The target is the ATP-dependent Clp protease ATP-binding subunit ClpX from Bacteroidota; the chain shown may be only one of its domains.

Target sequence: MPVLTYLHPLDRKALRTILTEPKNALVKQYHKLFDLDGVKLKIEDEVLDYIVDTSIEYKLGARGLRSICEAIMVDAMYETPSQAKKSLVIKLDYAKKKIDKFTGILAASA

Starting antibody Fv, heavy and light chains, each numbered sequentially: VH: QVQLVQSGAEVKKPGASVKVSCKASGYNLDDHLMHWVRQAPGQGLEWMGETFDGDSDITYNEKFKGKATMTRDTSTSTAYMELSSLRSEDTAVYYCTIPDTEDSGDSYWGQGTLVTVSS VL: DIVMTQTPLSLSVTPGQPASISCRSSQSLVVRRGDNMLEWYLQKPGQSPKLLIYKASNRISGVPDRFSGSGSGTDFTLKISRVEAEDVGVYYCFQDYGKPLTFGQGTKLEIK

Here is the predicted structure of the unmutated complex.
Amino acid sequence: MPVLTYLHPLDRKALRTILTEPKNALVKQYHKLFDLDGVKLKIEDEVLDYIVDTSIEYKLGARGLRSICEAIMVDAMYETPSQAKKSLVIKLDYAKKKIDKFTGILAASA
Amino acid sequence: QVQLVQSGAEVKKPGASVKVSCKASGYNLDDHLMHWVRQAPGQGLEWMGETFDGDSDITYNEKFKGKATMTRDTSTSTAYMELSSLRSEDTAVYYCTIPDTEDSGDSYWGQGTLVTVSS
Amino acid sequence: DIVMTQTPLSLSVTPGQPASISCRSSQSLVVRRGDNMLEWYLQKPGQSPKLLIYKASNRISGVPDRFSGSGSGTDFTLKISRVEAEDVGVYYCFQDYGKPLTFGQGTKLEIK
């Protein structure tokens, strides 16, 4: 089974770095936003990988990272925390639901 | 049902160390904050620090930096707090607690571990 | 450090009568969303603390409705409309706004 659409390590690594490492990285921005509401945020590594892989698959590049993150995080911020919860972990199942909804809209618009 | 079970009472001499364990059942520690709280005999409650995301997100109350070391073993769902260079002032009941309450149920507290430091 | 000051430190109440405990913080406990990061705990004799109220006014499931929390910013109150024998213990306010997290000194509630 050849993988004709496999991800190039350098492109994937570059997008992953853009997502997490700069002072204004999207992940850092979301940690700060949740912290302002008294919530500790953790995004599982596999979610970060899925965000990057989605951007590559749909050819959105670095510009697409914000839109894909928003598909997850706007709802997460709105849904958090209805009770005494003080932390939130973004898991792959949740992220996939939100991202698949977003990419479904993109496919329908095309 | 979530349950936090702590290790038993300890009696130590000044200068020794102690490691208190807190085993969680019904919870995945990777997903939750845990606090450590102490209560000296006849005194109020004092927050010592918290852990989140294993060993990568730990915040100590400055008062206990260098005194307390908080760790987790997620494979056994057990948190640990080690107190070093014990002094008589370290005599207290030490609690672990998970502050997240699902479905408006009780916050989850261990039963407490009495550590007595006497010469 | 955010200092939490409780008054009174001791309270003796006839069963069936109301009780009121004040908690003041040295700075506002309001986060961006408007929540007050103030909790009330009860530690009954010989037991671990139990959470009664979160975000200043929300009762934990199973807490009787005779307990109510109110207040905002820096001034908070826990009220017990009709004190019962089972309410005996030490009440603590606790702030989860800023680190280090801090408790009030405690208020011991006794029955006359």

Every structure and every binding effect described here is computed, not measured, and any of them could be mistaken.

The first trial pairs heavy P99E, in CDR-H3, with light D35Y, in CDR-L1. Pro99 lies against target Lys86, while Asp35 has no lasting contact. Together the substitutions are predicted to strengthen binding, and both are carried forward. Glu99 now reaches target Lys85 and Lys86 and hydrogen-bonds to Ser87, while Tyr35 rests on target Asp37 and Pro81 and hydrogen-bonds to the Asp37 backbone. An acid facing lysines and an aromatic ring beside a proline are both plausible gains, but their shares cannot be separated.

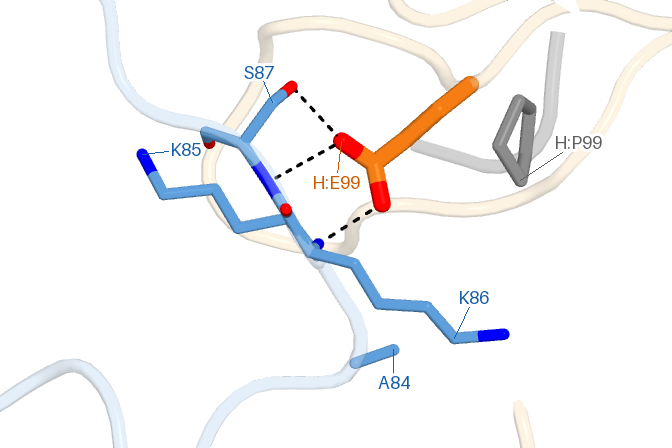
Heavy P99E near target Ala84, Lys85, Lys86 and Ser87, with the old side chain gray, the new one orange and the target's residues blue; the old binder is laid onto the new pose. The close-ups each come from a single predicted structure, whose polar contacts are dashed; the text counts only contacts that most of the models share.

The next trial combines heavy G105L, in CDR-H3, with light Y54V, in the framework. Gly105 only grazes target Ala84 and Lys85; Tyr54 covers target Gln83 and Ala84 and hydrogen-bonds to the Ser82 backbone. The pair is predicted to weaken binding, so the running best stays. Leu105 gains contact with Ala84, but Val54 holds nothing steadily. Losing tyrosine's ring and hydroxyl probably contributes, though leucine's added bulk could too.

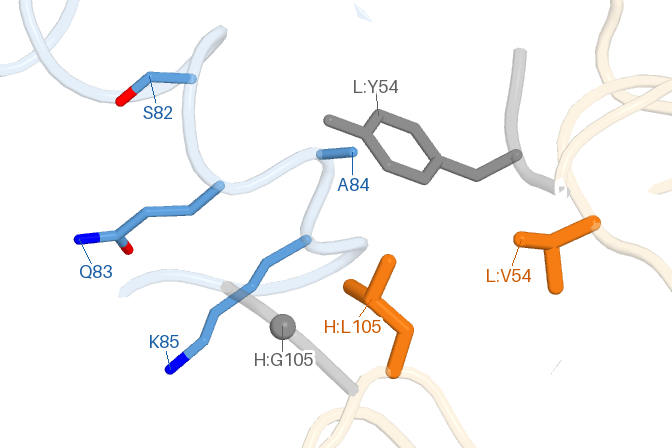
Light Y54V and heavy G105L, with target Ser82, Gln83, Ala84 and Lys85.

Heavy F52Y, in CDR-H2, is tried alone. Phe52 spreads over target Lys40, Leu41, Lys42, Ser87 and Val89. The substitution is predicted to destabilize the complex and is not kept. Tyr52 still covers Lys40, Lys42 and Ser87 and gains a hydrogen bond to the Leu88 backbone, yet contact with Leu41 and Val89 disappears. One likely reason is that the added polar hydroxyl suits this partly nonpolar patch less well.

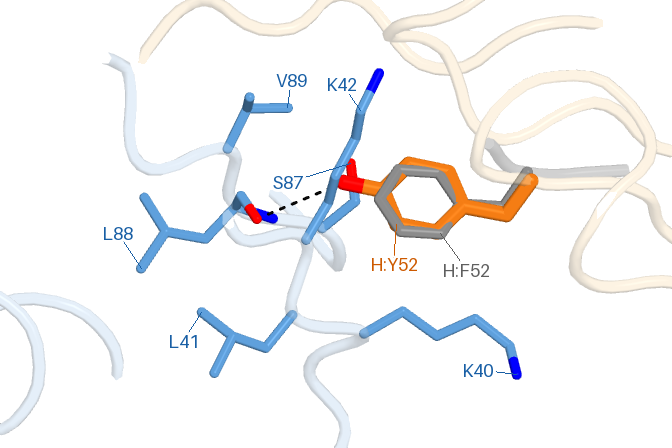
Heavy F52Y, with target Lys40, Leu41, Lys42, Ser87, Leu88 and Val89.

Heavy L33S, in CDR-H1, is then joined to heavy S104F, in CDR-H3. Leu33 nestles against target Lys40, Lys86 and Ser87, whereas Ser104 has only slight contact with Ala84 and Lys85. The modelled interaction gets much weaker, and the running best is unchanged. The model does not settle on a reliable arrangement, so no new contacts can be described. Serine is smaller and more polar than leucine, and phenylalanine far bulkier than serine; either could be at fault.

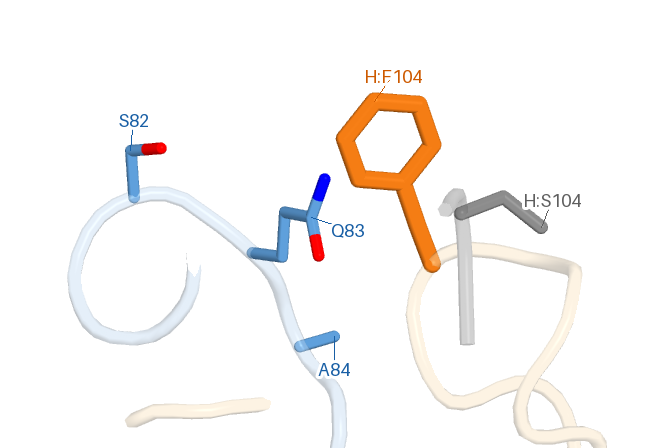
Heavy S104F, with target Ser82, Gln83 and Ala84.

Another trial joins heavy D100E, in CDR-H3, to light Y35D, which restores the starting residue in CDR-L1. Asp100 makes only light contact with target Lys85; Tyr35 holds Asp37 and Pro81. The complex is predicted to be less stable, and neither substitution is retained. Glu100 and Asp35 both lack steady contacts. The loss of an aromatic surface at light position 35 is a reasonable suspect, since Asp100 had little contact to lose, but the trial does not isolate it.

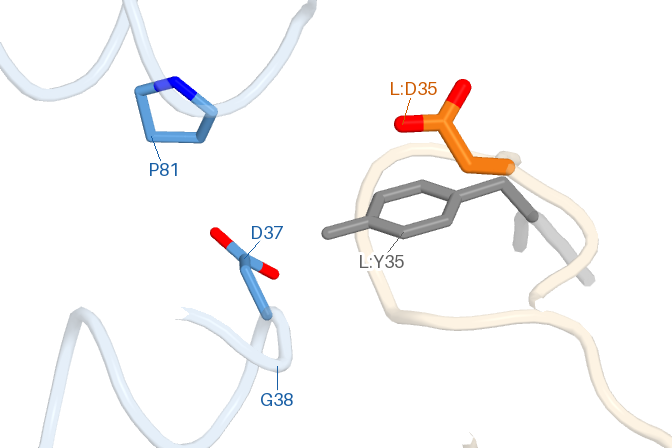
Light Y35D, with target Asp37, Gly38 and Pro81.

Light Y54V now appears by itself. As before, Tyr54 covers target Gln83 and Ala84 and hydrogen-bonds to the Ser82 backbone. Binding is predicted to weaken, so tyrosine remains. Val54 keeps only faint contact with Ala84, and neighbouring light Tyr35 loses its hold on Asp37. Valine, smaller and without a hydroxyl, probably cannot replace what tyrosine offers. This substitution alone is enough for a predicted loss; the effect of G105L stays unresolved.

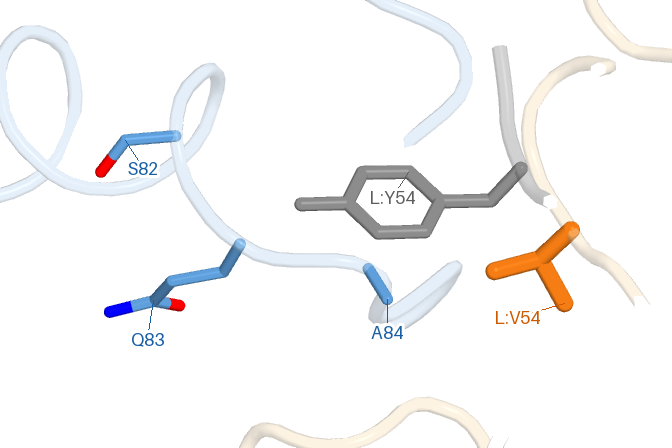
Light Y54V, with target Ser82, Gln83 and Ala84.

Heavy F52L, in CDR-H2, comes with light R33G, in CDR-L1. Phe52 covers the strand residues from target Lys40 to Lys42 along with Ser87 and Val89; Arg33 lies on Asp37 and Pro81, forms a salt bridge with Asp37 and hydrogen-bonds to the Met77 backbone. The pair is predicted to weaken binding greatly and is dropped. No dependable arrangement emerges, so the new contacts are unknown. Both substitutions remove side-chain surface, and R33G also removes a charge, but the damage cannot be apportioned.

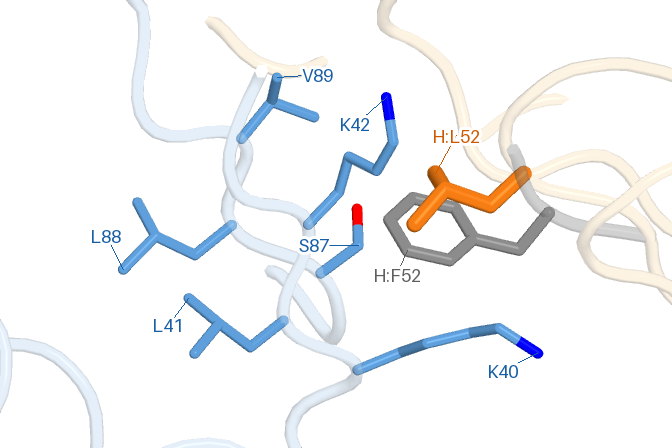
Heavy F52L, with target Lys40, Leu41, Lys42, Ser87, Leu88 and Val89.

Heavy D103T alters CDR-H3 where Asp103 only brushes target Gln83. Predicted binding is essentially unchanged, and the running best keeps its aspartate. Thr103 has no steady contact, which fits the result: there was little interaction to lose.

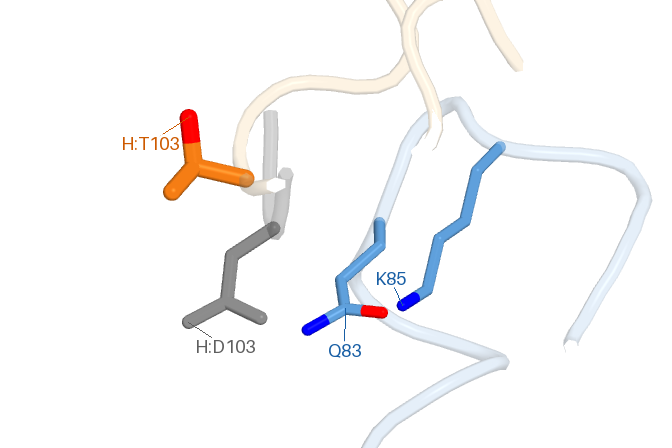
Heavy D103T, with target Gln83 and Lys85.

Heavy S56T, in CDR-H2, and heavy G105P, in CDR-H3, are tested together. Ser56 has no steady target contact, and Gly105 lightly meets Ala84 and Lys85. The pair is predicted to weaken binding and is set aside. Thr56 remains without contact, while Pro105 sits against Ala84. Proline is more rigid than glycine and may disturb the loop, though the contacts do not prove it.

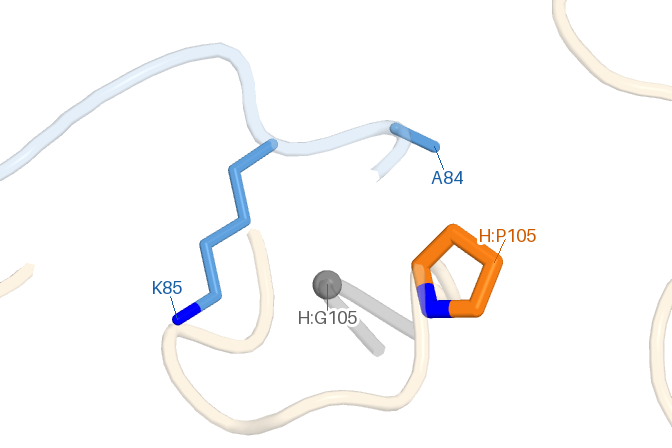
Heavy G105P, with target Ala84 and Lys85.

Light V31I enlarges a CDR-L1 side chain that only skims target Leu36. The substitution is predicted to stabilize the complex and joins the running best. Ile31 settles against target Asp37, and light Arg32 gains a hydrogen bond to the backbone of target Leu33. Some other contacts are lost, so the balance is not obvious, but the larger nonpolar side chain probably fills space better.

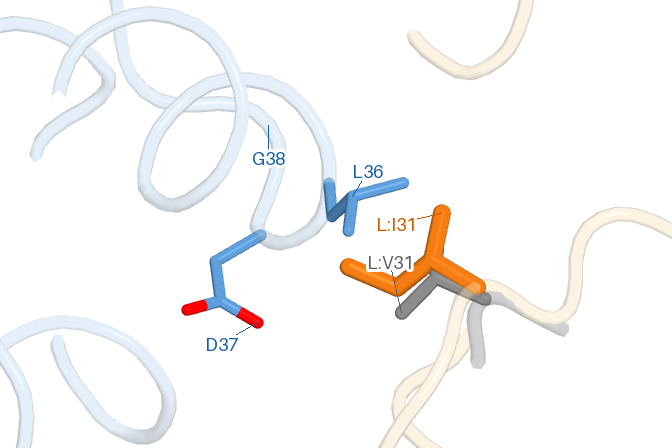
Light V31I, with target Leu36, Asp37 and Gly38.

Light R32V changes the neighbouring CDR-L1 residue. Arg32 lies along target Leu36, forms a salt bridge with Asp37 and hydrogen-bonds to the Leu33 backbone. The modelled interaction gets weaker, and arginine stays. Val32 makes no steady contact; an uncharged side chain cannot restore the salt bridge.

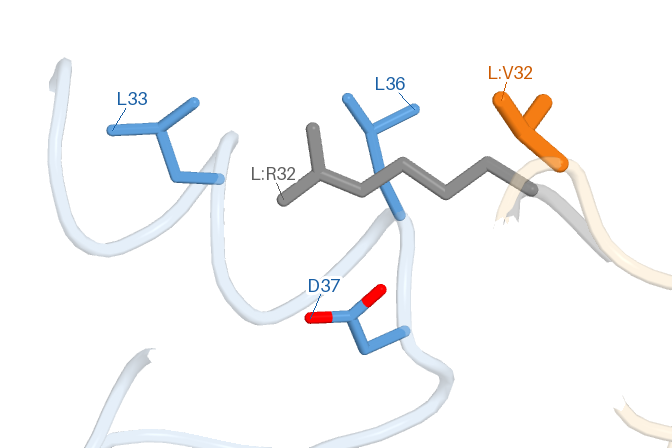
Light R32V, with target Leu33, Leu36 and Asp37.

Light R32V returns alongside heavy L33M, in CDR-H1. Arg32 has the contacts just described, and Leu33 touches target Lys40 and Lys86. A large loss of binding is predicted, and the running best stands. Met33 meets Lys40 and Ser87 but not Lys86; Val32 again holds nothing. Since R32V alone brings a smaller loss, methionine probably adds to the harm, perhaps because its shape fits less well than leucine's.

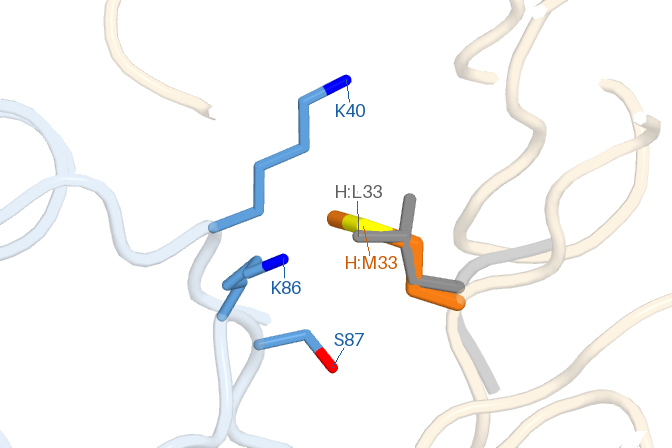
Heavy L33M, with target Lys40, Lys86 and Ser87.

Heavy F52W, in CDR-H2, is paired with light Y35L, in CDR-L1. Phe52 covers target Lys40, Lys42, Ser87 and Val89; Tyr35 rests on Pro81 and Ser82. Predicted binding stays about level, so neither substitution is adopted. Trp52 keeps those contacts and adds Leu41, while Leu35 keeps only Pro81. Both new residues preserve nonpolar surface, which may explain the small effect, although a gain and a loss could also be cancelling.

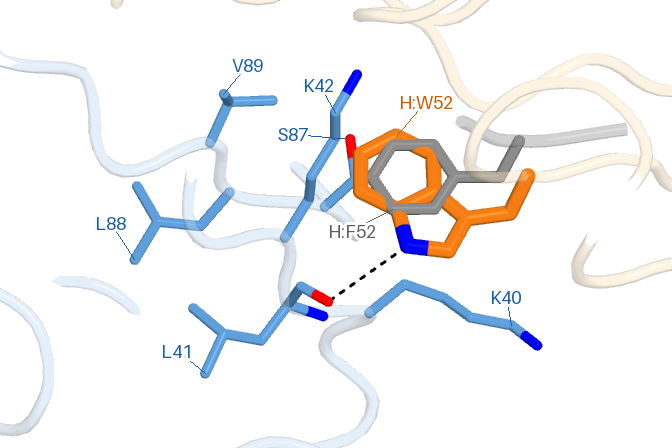
Heavy F52W, with target Lys40, Leu41, Lys42, Ser87, Leu88 and Val89.

Heavy T101N, in CDR-H3, accompanies light R33F, in CDR-L1. Thr101 has no steady contact; Arg33 lies on target Asp37 and Pro81 and forms a salt bridge with Asp37. The pair is predicted to strengthen binding, and both substitutions enter the running best. Asn101 lightly touches Lys85, Ser87 and Val89, while Phe33 gives up the salt bridge to lie against Tyr78 and Pro81. Aromatic contact there may repay the lost charge, but the two effects remain joined.

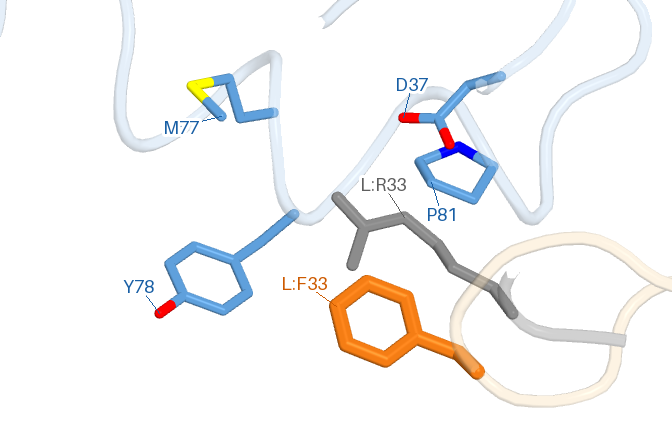
Light R33F, with target Asp37, Met77, Tyr78 and Pro81.

The overall best is therefore the design carrying heavy P99E and T101N with light V31I, R33F and D35Y, and its predicted improvement over the start is large.

Final antibody Fv, heavy and light chains: VH: QVQLVQSGAEVKKPGASVKVSCKASGYNLDDHLMHWVRQAPGQGLEWMGETFDGDSDITYNEKFKGKATMTRDTSTSTAYMELSSLRSEDTAVYYCTIEDNEDSGDSYWGQGTLVTVSS VL: DIVMTQTPLSLSVTPGQPASISCRSSQSLVIRFGYNMLEWYLQKPGQSPKLLIYKASNRISGVPDRFSGSGSGTDFTLKISRVEAEDVGVYYCFQDYGKPLTFGQGTKLEIK

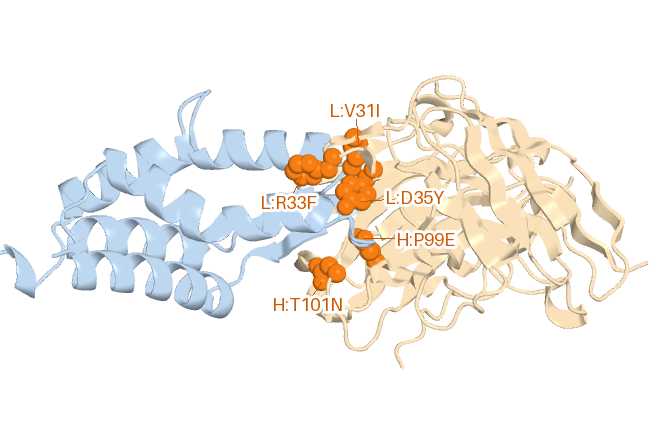
The whole final complex, with the target pale blue, the binder pale orange and the side chains that differ from the start as orange spheres.

The predictions favor a binder that answers two kinds of surface. Toward the target's lysines, acids suit: heavy Asp31, Glu50, Asp53 and Asp57 pair with Lys40, Lys42 or Lys91, and light Glu39 and Asp96 with Lys86. None of these six was varied, so their value is inferred from contacts alone. Heavy Glu99 fits the same pattern, though its gain came with light Tyr35.

Among these charges, heavy position 52 wants a broad aromatic: phenylalanine serves, tryptophan looks tolerable in a pair, tyrosine costs binding, and leucine appeared only in a pair that fared badly. Heavy position 33 seems to want leucine, since serine and methionine each accompanied large losses, both in pairs.

On the light chain, isoleucine at 31 and arginine at 32 are favored by single substitutions, the arginine answering target Asp37. Near Pro81, nonpolar or aromatic side chains look suitable at 33 and 35, with evidence only from pairs. Tyrosine at 54 should stay.

What to avoid is trimming these contact residues, or putting leucine or proline at heavy Gly105 without testing each alone. Extra positive charge facing the lysines is also unpromising on general grounds; light Lys99 already sits near target Lys40.